The starting design was a nanobody modelled against a bacterial VOC domain-containing protein. Its CDR2 loop lay against an acidic stretch of the target, its framework met a surface loop, and its CDR3 reached across a sheet to a proline-rich loop.

Target sequence: MSLKFSPGKNIAIKVPNHEFEQTVAFYADILGLTRLSLQDVDAVDSVAFEFGDKNLWIDAVDNLSQAEVWLEIATNSIEEAANYLEQKGVSRRDKIEPLPSGLKGFWISSPTNIIHLIHEEPVSR

Starting nanobody: QVQLQESGGGLVQAGGSLRLSCAASGTISSSDIMGWYRQAPGKEREFVAAIRSATFIKYADSVKGRFTISRDNAKNTVYLQMNSLKPEDTAVYYCAVIRKYWFGDSLEYYWGQGTQVTVSS

The two are predicted to dock like this:
């Protein structure tokens, strides 16, 4: 199986805490994008929208002075991707945000310091 | 693994105050949300308050202006100051840690055992 990279499903806009509600209102109320259902919407500091064939996430984070876009790249082999990217000198960012147990993935920085999740997609997705 | 221990519940007269505390053991990140939920007999567990940081705090409408949530990251402890208590605030109060993950609707909840708050008229 040849190592492959393809665009992932998720795009995240990380925003400063004080910009979260107005950003959600912009996409939901002004642009009228369809909000995906989230559990516990009152407590959660993240909202997702349908965005063509992508999910667009608005995530509030601490210690951010300006919004950032984080991207997702899918691969067919997480272990081969990790080795390949290491050989190419790509910077790992493993501590920038936790991943759920059992998810095959890791974080990297692009040369312009844009955060990407690299993950191996489940077969049934 | 996160374990949570609530304290500070009890019996109080209407109009009174209580302060709940919840200490977390295990690994807690500053990006994790800490919060309080409550469940009255025969009702579903409902959201009360949540905090991630001093600049990201959420309250249920029914408690705004009466309850104040705060967090001490050095002690991994969240507090709920409950003022102007009403009989309808009577419930078991649960501490929660909510860890969100980028992938879609993936949230992890860690729950305490709960502490009883009873507000007598």
């Amino acid at each position: 199986m040849s190592l492959k990279f393809s665009p992932g499903k998720n795009i995240a806009i990380k925003v400063p805490n004080h910009e979260f509600e107005q950003t959600v209102a912009f996409y939901a109320d002004i642009l009228g994008l369809t909000r995906l259902s989230l559990q516990d919407v009152d407590a959660v500091d993240s909202v997702a929208f349908e965005f063509g064939d992508k999910n667009l996430w608005i995530d509030a984070v601490d210690n951010l002075s300006q919004a950032e876009v984080w991207l997702e790249i899918a691969t067919n082999s997480i272990e081969e991707a990790a080795n390949y990217l290491e050989q190419k000198g790509v910077s790992r960012r493993d501590k920038i945000e936790p991943l759920p147990s059992g998810l095959k993935g890791f974080w990297i920085s692009s040369p312009t310091n844009i955060i990407h999740l690299i993950h191996e997609e489940p077969v049934s997705r | 693994q996160v374990q949570l221990q609530e304290s500070g519940g009890g019996l109080v007269q209407a109009g009174g105050s209580l302060r709940l505390s919840c200490a977390a053991s295990g690994t807690i990140s500053s990006s994790d949300i800490m919060g309080w939920y409550r469940q009255a007999p025969g009702k579903e567990r409902e959201f009360v308050a949540a905090i991630r940081s001093a600049t990201f705090i959420k309250y249920a409408d029914s408690v705004k202006g009466r309850f104040t949530i705060s967090r001490d990251n050095a002690k991994n402890t969240v507090y709920l100051q409950m003022n102007s208590l009403k009989p309808e605030d009577t419930a078991v109060y649960y501490c929660a840690v909510i860890r969100k993950y980028w992938f879609g609707d993936s949230l992890e909840y860690y729950w305490g055992q709960g502490t009883q708050v009873t507000v007598s008229s």

All structures and binding outcomes here were computed, not measured. Numbering runs sequentially along each chain and follows no antibody scheme.

Initially, the binder's Arg52 formed salt bridges with target Asp45 and Asp62, and its Lys100 also paired with Asp45. Binder Phe56 rested against target Asn17 and Phe20, and binder Trp102 against target Glu72 and Leu117. Every swap below was made in the binder and compared with the reference, meaning the best design so far.

Tyrosine 101 to isoleucine was predicted to impair binding. The tyrosine had lain along target Pro98, Leu99 and Pro100, whereas isoleucine only grazed target Trp57, and binder Lys100 lost its salt bridge. Flat aromatic rings stack well on prolines, which may explain the cost.

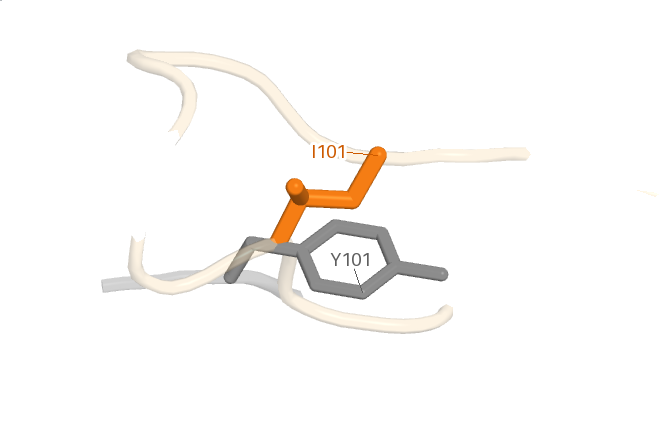
Tyrosine 101 to isoleucine, with the old side chain gray and the new one orange; target residues, blue in these close-ups, are too distant to appear. Each close-up shows one of several predicted models, with close polar atoms joined by dashes; the description keeps to bonds found in a majority of the models.

With phenylalanine 56 to alanine and lysine 100 to asparagine, the model predicted far looser binding. No reliable pose emerged. The swaps removed a ring and a positive charge that had both met target Asp45, and either loss could have been responsible.

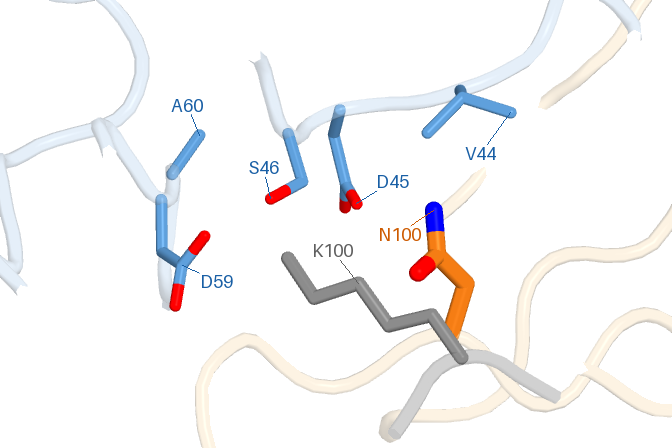
Lysine 100 to asparagine, laid onto the earlier pose beside target Asp45, Ser46 and Asp59.

Tryptophan 102 to tyrosine, serine 106 to phenylalanine and leucine 107 to valine probably bound more tightly, by the model's estimate. Tyr102 touched target Trp107 and Leu117, and its backbone hydrogen-bonded to target Lys14 and Glu97. Phe106 covered target Pro100 and Leu103, which serine had hardly reached, while Val107 kept contact with target Gln39. The added nonpolar contact plausibly helped, though no swap was tested alone. This variant became the reference.

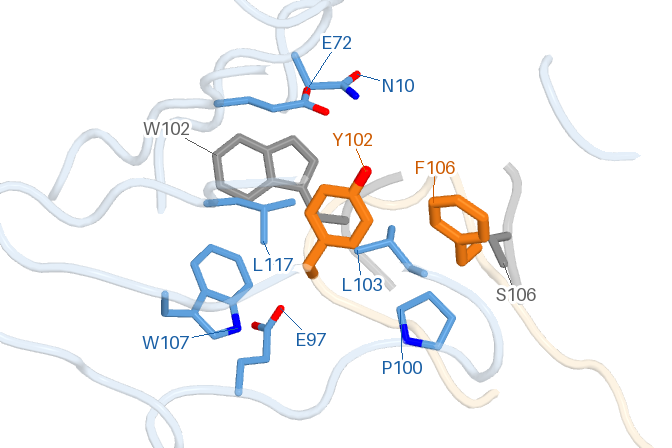
Tryptophan 102 to tyrosine and serine 106 to phenylalanine, near target Pro100, Leu103, Trp107 and Leu117.

The variant with phenylalanine 56 to glutamate, tyrosine 102 to phenylalanine and phenylalanine 103 to lysine was expected to bind much less tightly. It could not be placed with confidence. Glu56 would have brought negative charge toward target Asp45, and Lys103 put a charge where a ring had met target Ala12 and Trp57. Both were plausible liabilities.

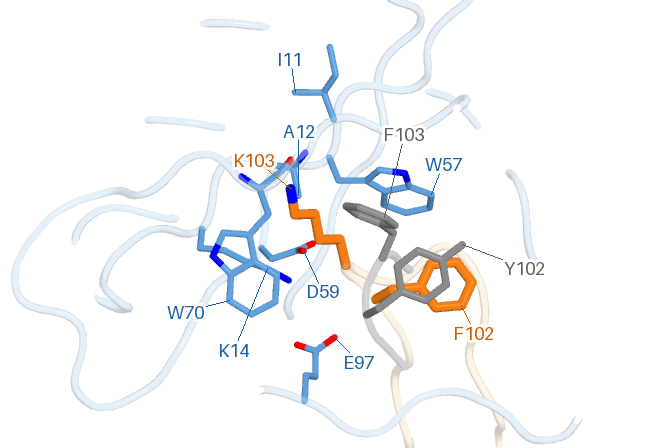
Tyrosine 102 to phenylalanine and phenylalanine 103 to lysine, laid onto the earlier pose near target Ala12, Trp57 and Trp70.

Phenylalanine 56 to tyrosine, phenylalanine 103 to valine and glycine 104 to valine were together a large predicted setback. The binder shifted, and Tyr56 lost the contacts with target Asn17 and Ala60. Val103 left target Trp57 for Leu117, and Val104 settled against target Pro100 and Leu103. These new contacts apparently did not repay those lost.

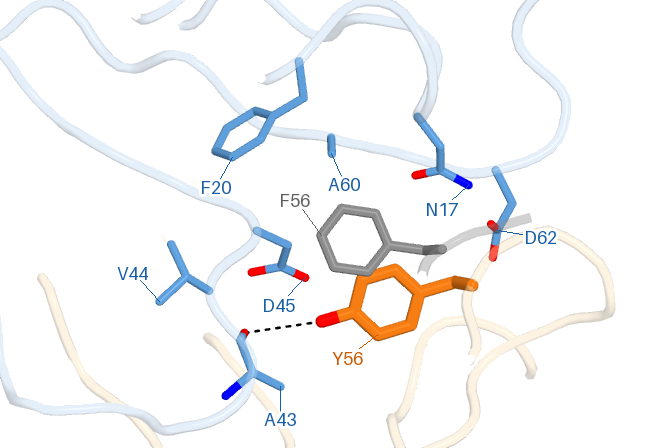
Phenylalanine 56 to tyrosine, near target Asn17, Ala43 and Asp45.

Isoleucine 33 to serine improved predicted binding. This CDR1 isoleucine had pressed against target Val44 and Asp45, which serine only brushed. Meanwhile, binder Lys100 gained a hydrogen bond to the backbone of target Asp45, and binder Tyr102 gained one to target Asn10. A small polar residue may have let its neighbors settle better around the acidic loop. Ser33 was carried forward.

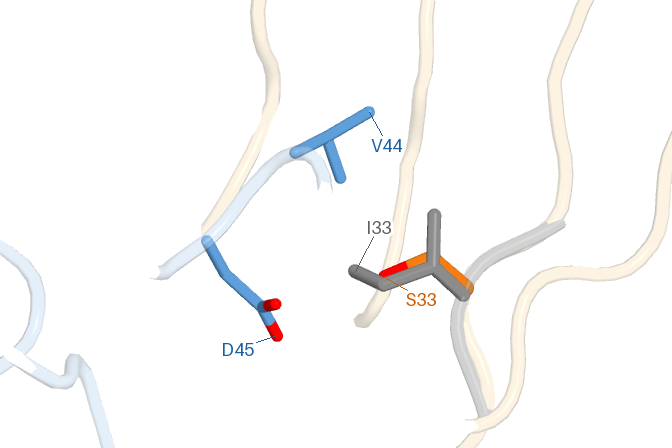
Isoleucine 33 to serine, beside target Val44 and Asp45.

For serine 33 to alanine, threonine 55 to isoleucine and tyrosine 101 to tryptophan, the prediction was much looser binding. Ala33 made no lasting contact, Ile55 could not keep threonine's hydrogen bond to target Asn17, and Trp101 touched the target's prolines but lost Leu99. The pose moved, breaking the bond from binder Ser53 to target Asp62. The cause could not be narrowed to one swap.

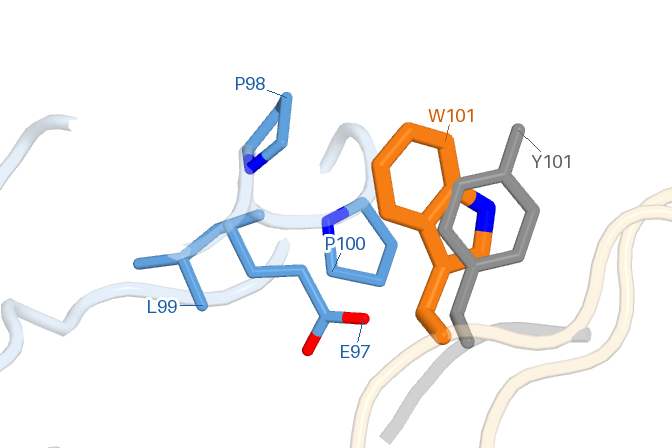
Tyrosine 101 to tryptophan, beside target Pro98, Leu99 and Pro100.

Lysine 100 to arginine, phenylalanine 103 to asparagine and aspartate 105 to isoleucine probably loosened binding in the model. Arginine kept the salt bridge to target Asp45, but lost the one to Asp59 and came near the target's positively charged Lys14. Phe103 had filled a site formed by target Asn10, Ala12, Lys14, Trp57, Trp70 and Trp107, of which asparagine retained only Trp57. Ile105 gave up hydrogen bonds to target Asn10 and Gln39. Each swap thus sacrificed something that might have mattered.

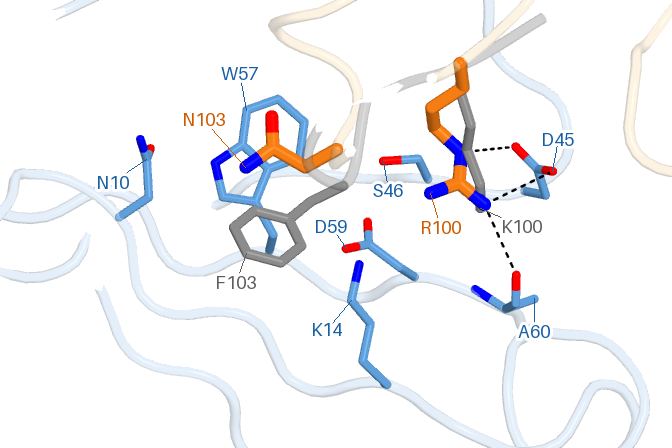
Phenylalanine 103 to asparagine and lysine 100 to arginine, near target Lys14, Asp45, Trp57 and Asp59.

The variant with arginine 52 to lysine, isoleucine 98 to valine and tyrosine 102 to phenylalanine was predicted to bind far less tightly. In a shifted pose, Lys52 still paired with target Asp45 but lost Asn17, Ala60 and Asp62. Val98 lost its hold on target Ala43, and Phe102 lacked tyrosine's hydrogen bonds to target Asn10 and Glu72. Arginine's broad, forked tip can bridge several partners, so charge alone may not have been enough at position 52.

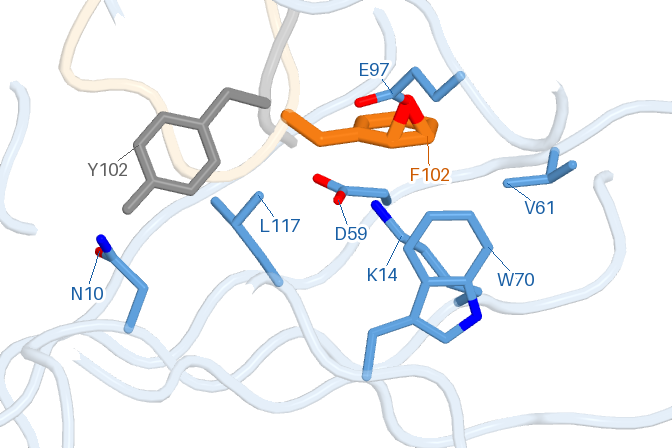
Tyrosine 102 to phenylalanine, near target Asn10, Trp70 and Glu97.

Tyrosine 102 to phenylalanine, phenylalanine 103 to proline and aspartate 105 to tyrosine amounted to a major computed setback. Phe102 moved into much of the site Phe103 had occupied, while Pro103 and Tyr105 took over contacts with target Glu72. Binder Lys100 lost its salt bridge to target Asp59. Proline's rigid backbone may have contributed to this rearrangement of CDR3.

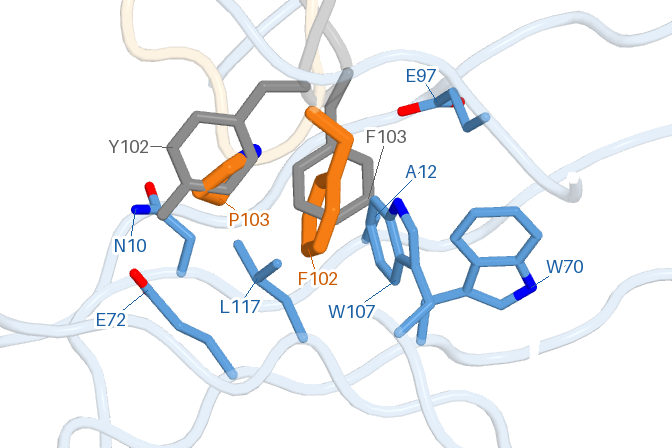
Tyrosine 102 to phenylalanine and phenylalanine 103 to proline, near target Ala12, Trp70, Glu72 and Trp107.

Lysine 100 to proline with phenylalanine 106 to aspartate severely impaired predicted binding. Proline could not replace the salt bridges to target Asp45 and Asp59. Asp106 left target Pro100 for the backbone of target Leu38 and Gln39, and the binder moved. Removing a positive charge and adding a negative one probably suited this acidic surface poorly.

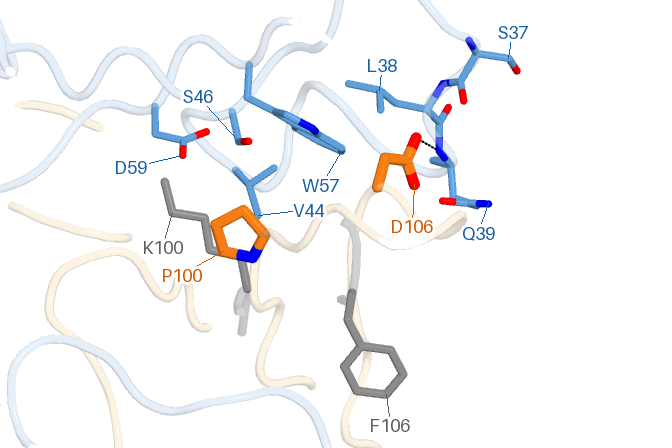
Lysine 100 to proline and phenylalanine 106 to aspartate, near target Leu38, Gln39, Val44 and Asp59.

With glycine 104 to leucine, the modelled binding was far looser. Glycine had sat lightly by target Gln39, Ser46 and Trp57. Leucine instead lay against target Pro100, Leu103 and Leu117, and the displaced binder lost its Phe47 and Ala50 contacts with target Val44. The variant containing Val104 had shifted too, suggesting that the loop needed glycine's small size or backbone freedom.

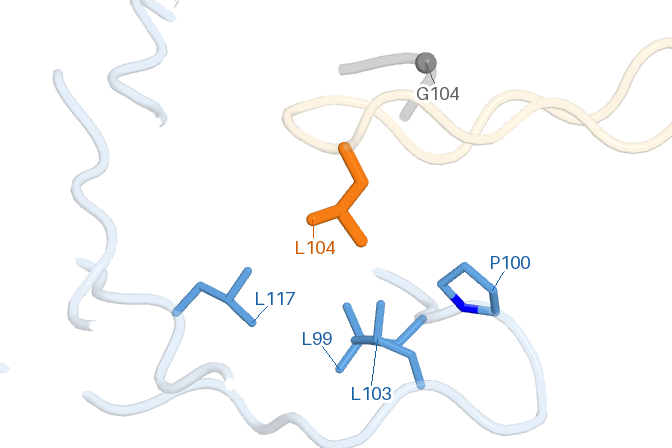
Glycine 104 to leucine, with the old binder laid onto the new pose near target Pro100, Leu103 and Leu117.

Tyrosine 102 to tryptophan with aspartate 105 to glutamate probably gave tighter binding, according to the model. Trp102 gave up bonds to target Asn10 and Glu97, but kept a hydrogen bond to Glu72 and extended its contact to His119. Glu105 preserved the bonds to target Asn10 and Gln39 and also lay against Asn10. Greater reach at either position may have helped, and the pair became the reference.

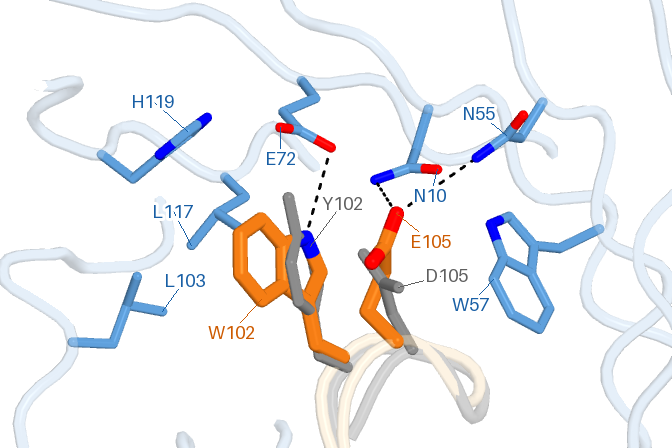
Tyrosine 102 to tryptophan and aspartate 105 to glutamate, near target Asn10, Trp57, Glu72 and His119.

The alanine 54 to glutamate variant was expected to bind about as well as the reference. Neither side chain made steady contact with the target, which probably explains the tolerance, although binder Glu105 lost contact with target Trp57. The swap was not kept.

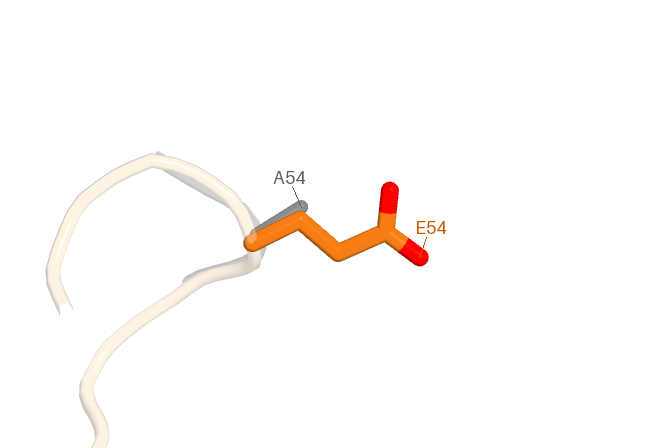
Alanine 54 to glutamate, with no target residue near enough to draw.

Tryptophan 102 to phenylalanine with phenylalanine 103 to leucine was a predicted setback. Phe102 lost the hydrogen bond to target Glu72 and moved into much of Phe103's former site, while Leu103 lay by target Glu72 and Leu117. Binder Lys100 lost its salt bridge to target Asp45. The two positions had roughly traded places, apparently to the loop's detriment.

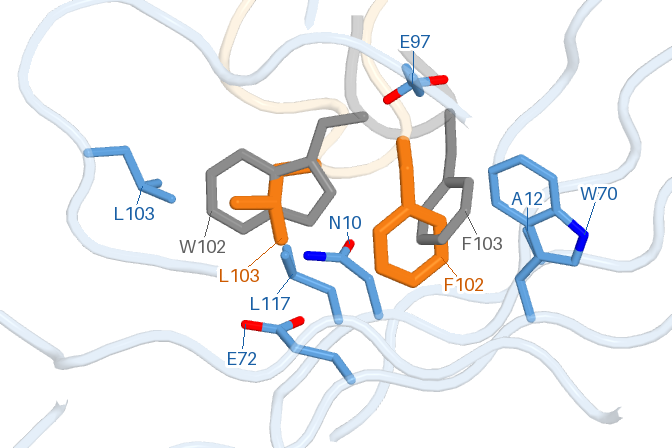
Tryptophan 102 to phenylalanine and phenylalanine 103 to leucine, near target Ala12, Trp70, Glu72 and Leu117.

Arginine 52 to leucine, threonine 55 to tyrosine and phenylalanine 103 to valine greatly weakened predicted binding. Leu52 touched target Asp45 but could form no salt bridge, Tyr55 lost target Asn17, and Val103 no longer reached target Trp70 or Trp107. The pose shifted, plausibly because both CDR2 and CDR3 had lost anchors.

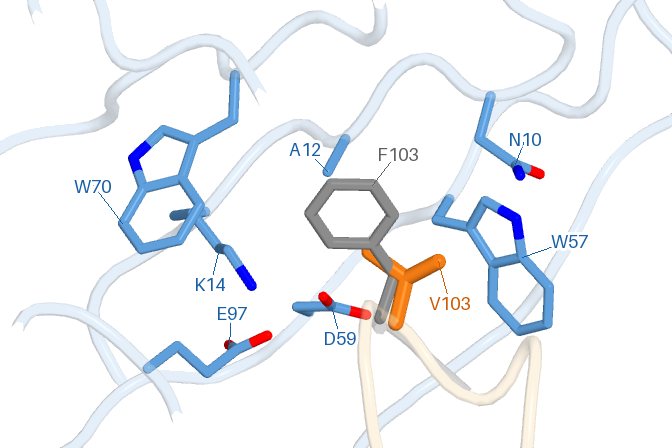
Phenylalanine 103 to valine, near target Ala12, Trp57 and Trp70.

The best design carried isoleucine 33 to serine, aspartate 105 to glutamate, serine 106 to phenylalanine and leucine 107 to valine, with position 102 back at tryptophan. It was predicted to bind far better than the start, with a confidently modelled interface.

Final nanobody: QVQLQESGGGLVQAGGSLRLSCAASGTISSSDSMGWYRQAPGKEREFVAAIRSATFIKYADSVKGRFTISRDNAKNTVYLQMNSLKPEDTAVYYCAVIRKYWFGEFVEYYWGQGTQVTVSS

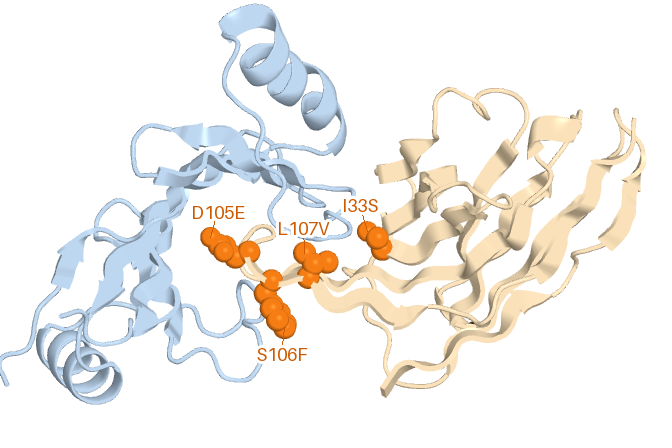
The final complex, with the target pale blue, the binder pale orange and side chains that differ from the start as orange spheres.

Against this target, the predictions favored positive charge facing the acidic patch: binder Arg52 for target Asp45 and Asp62, and binder Lys100 for target Asp45 and Asp59. Around these, they favored hydrogen-bonding Ser53 and Thr55, aromatic Phe56 and a small serine at 33, with binder Phe47 and Ala50 seated on target Val44.

In CDR3, they favored Tyr101 and Phe106 on the target's proline-rich loop, and Phe103 in the site lined by target Trp57, Trp70 and Trp107. Position 102 did best with an aromatic able to hydrogen-bond to target Glu72, and position 105 with an acidic side chain bonding to target Asn10. Many of these preferences rested on combined swaps and so remain tentative.

The clearest things to avoid, going by single swaps, were bulk at binder position 104 and loss of the ring at 101. Every variant that replaced binder Arg52, Phe56, Lys100 or Phe103 also had weaker predicted binding, even when the replacement was chemically similar.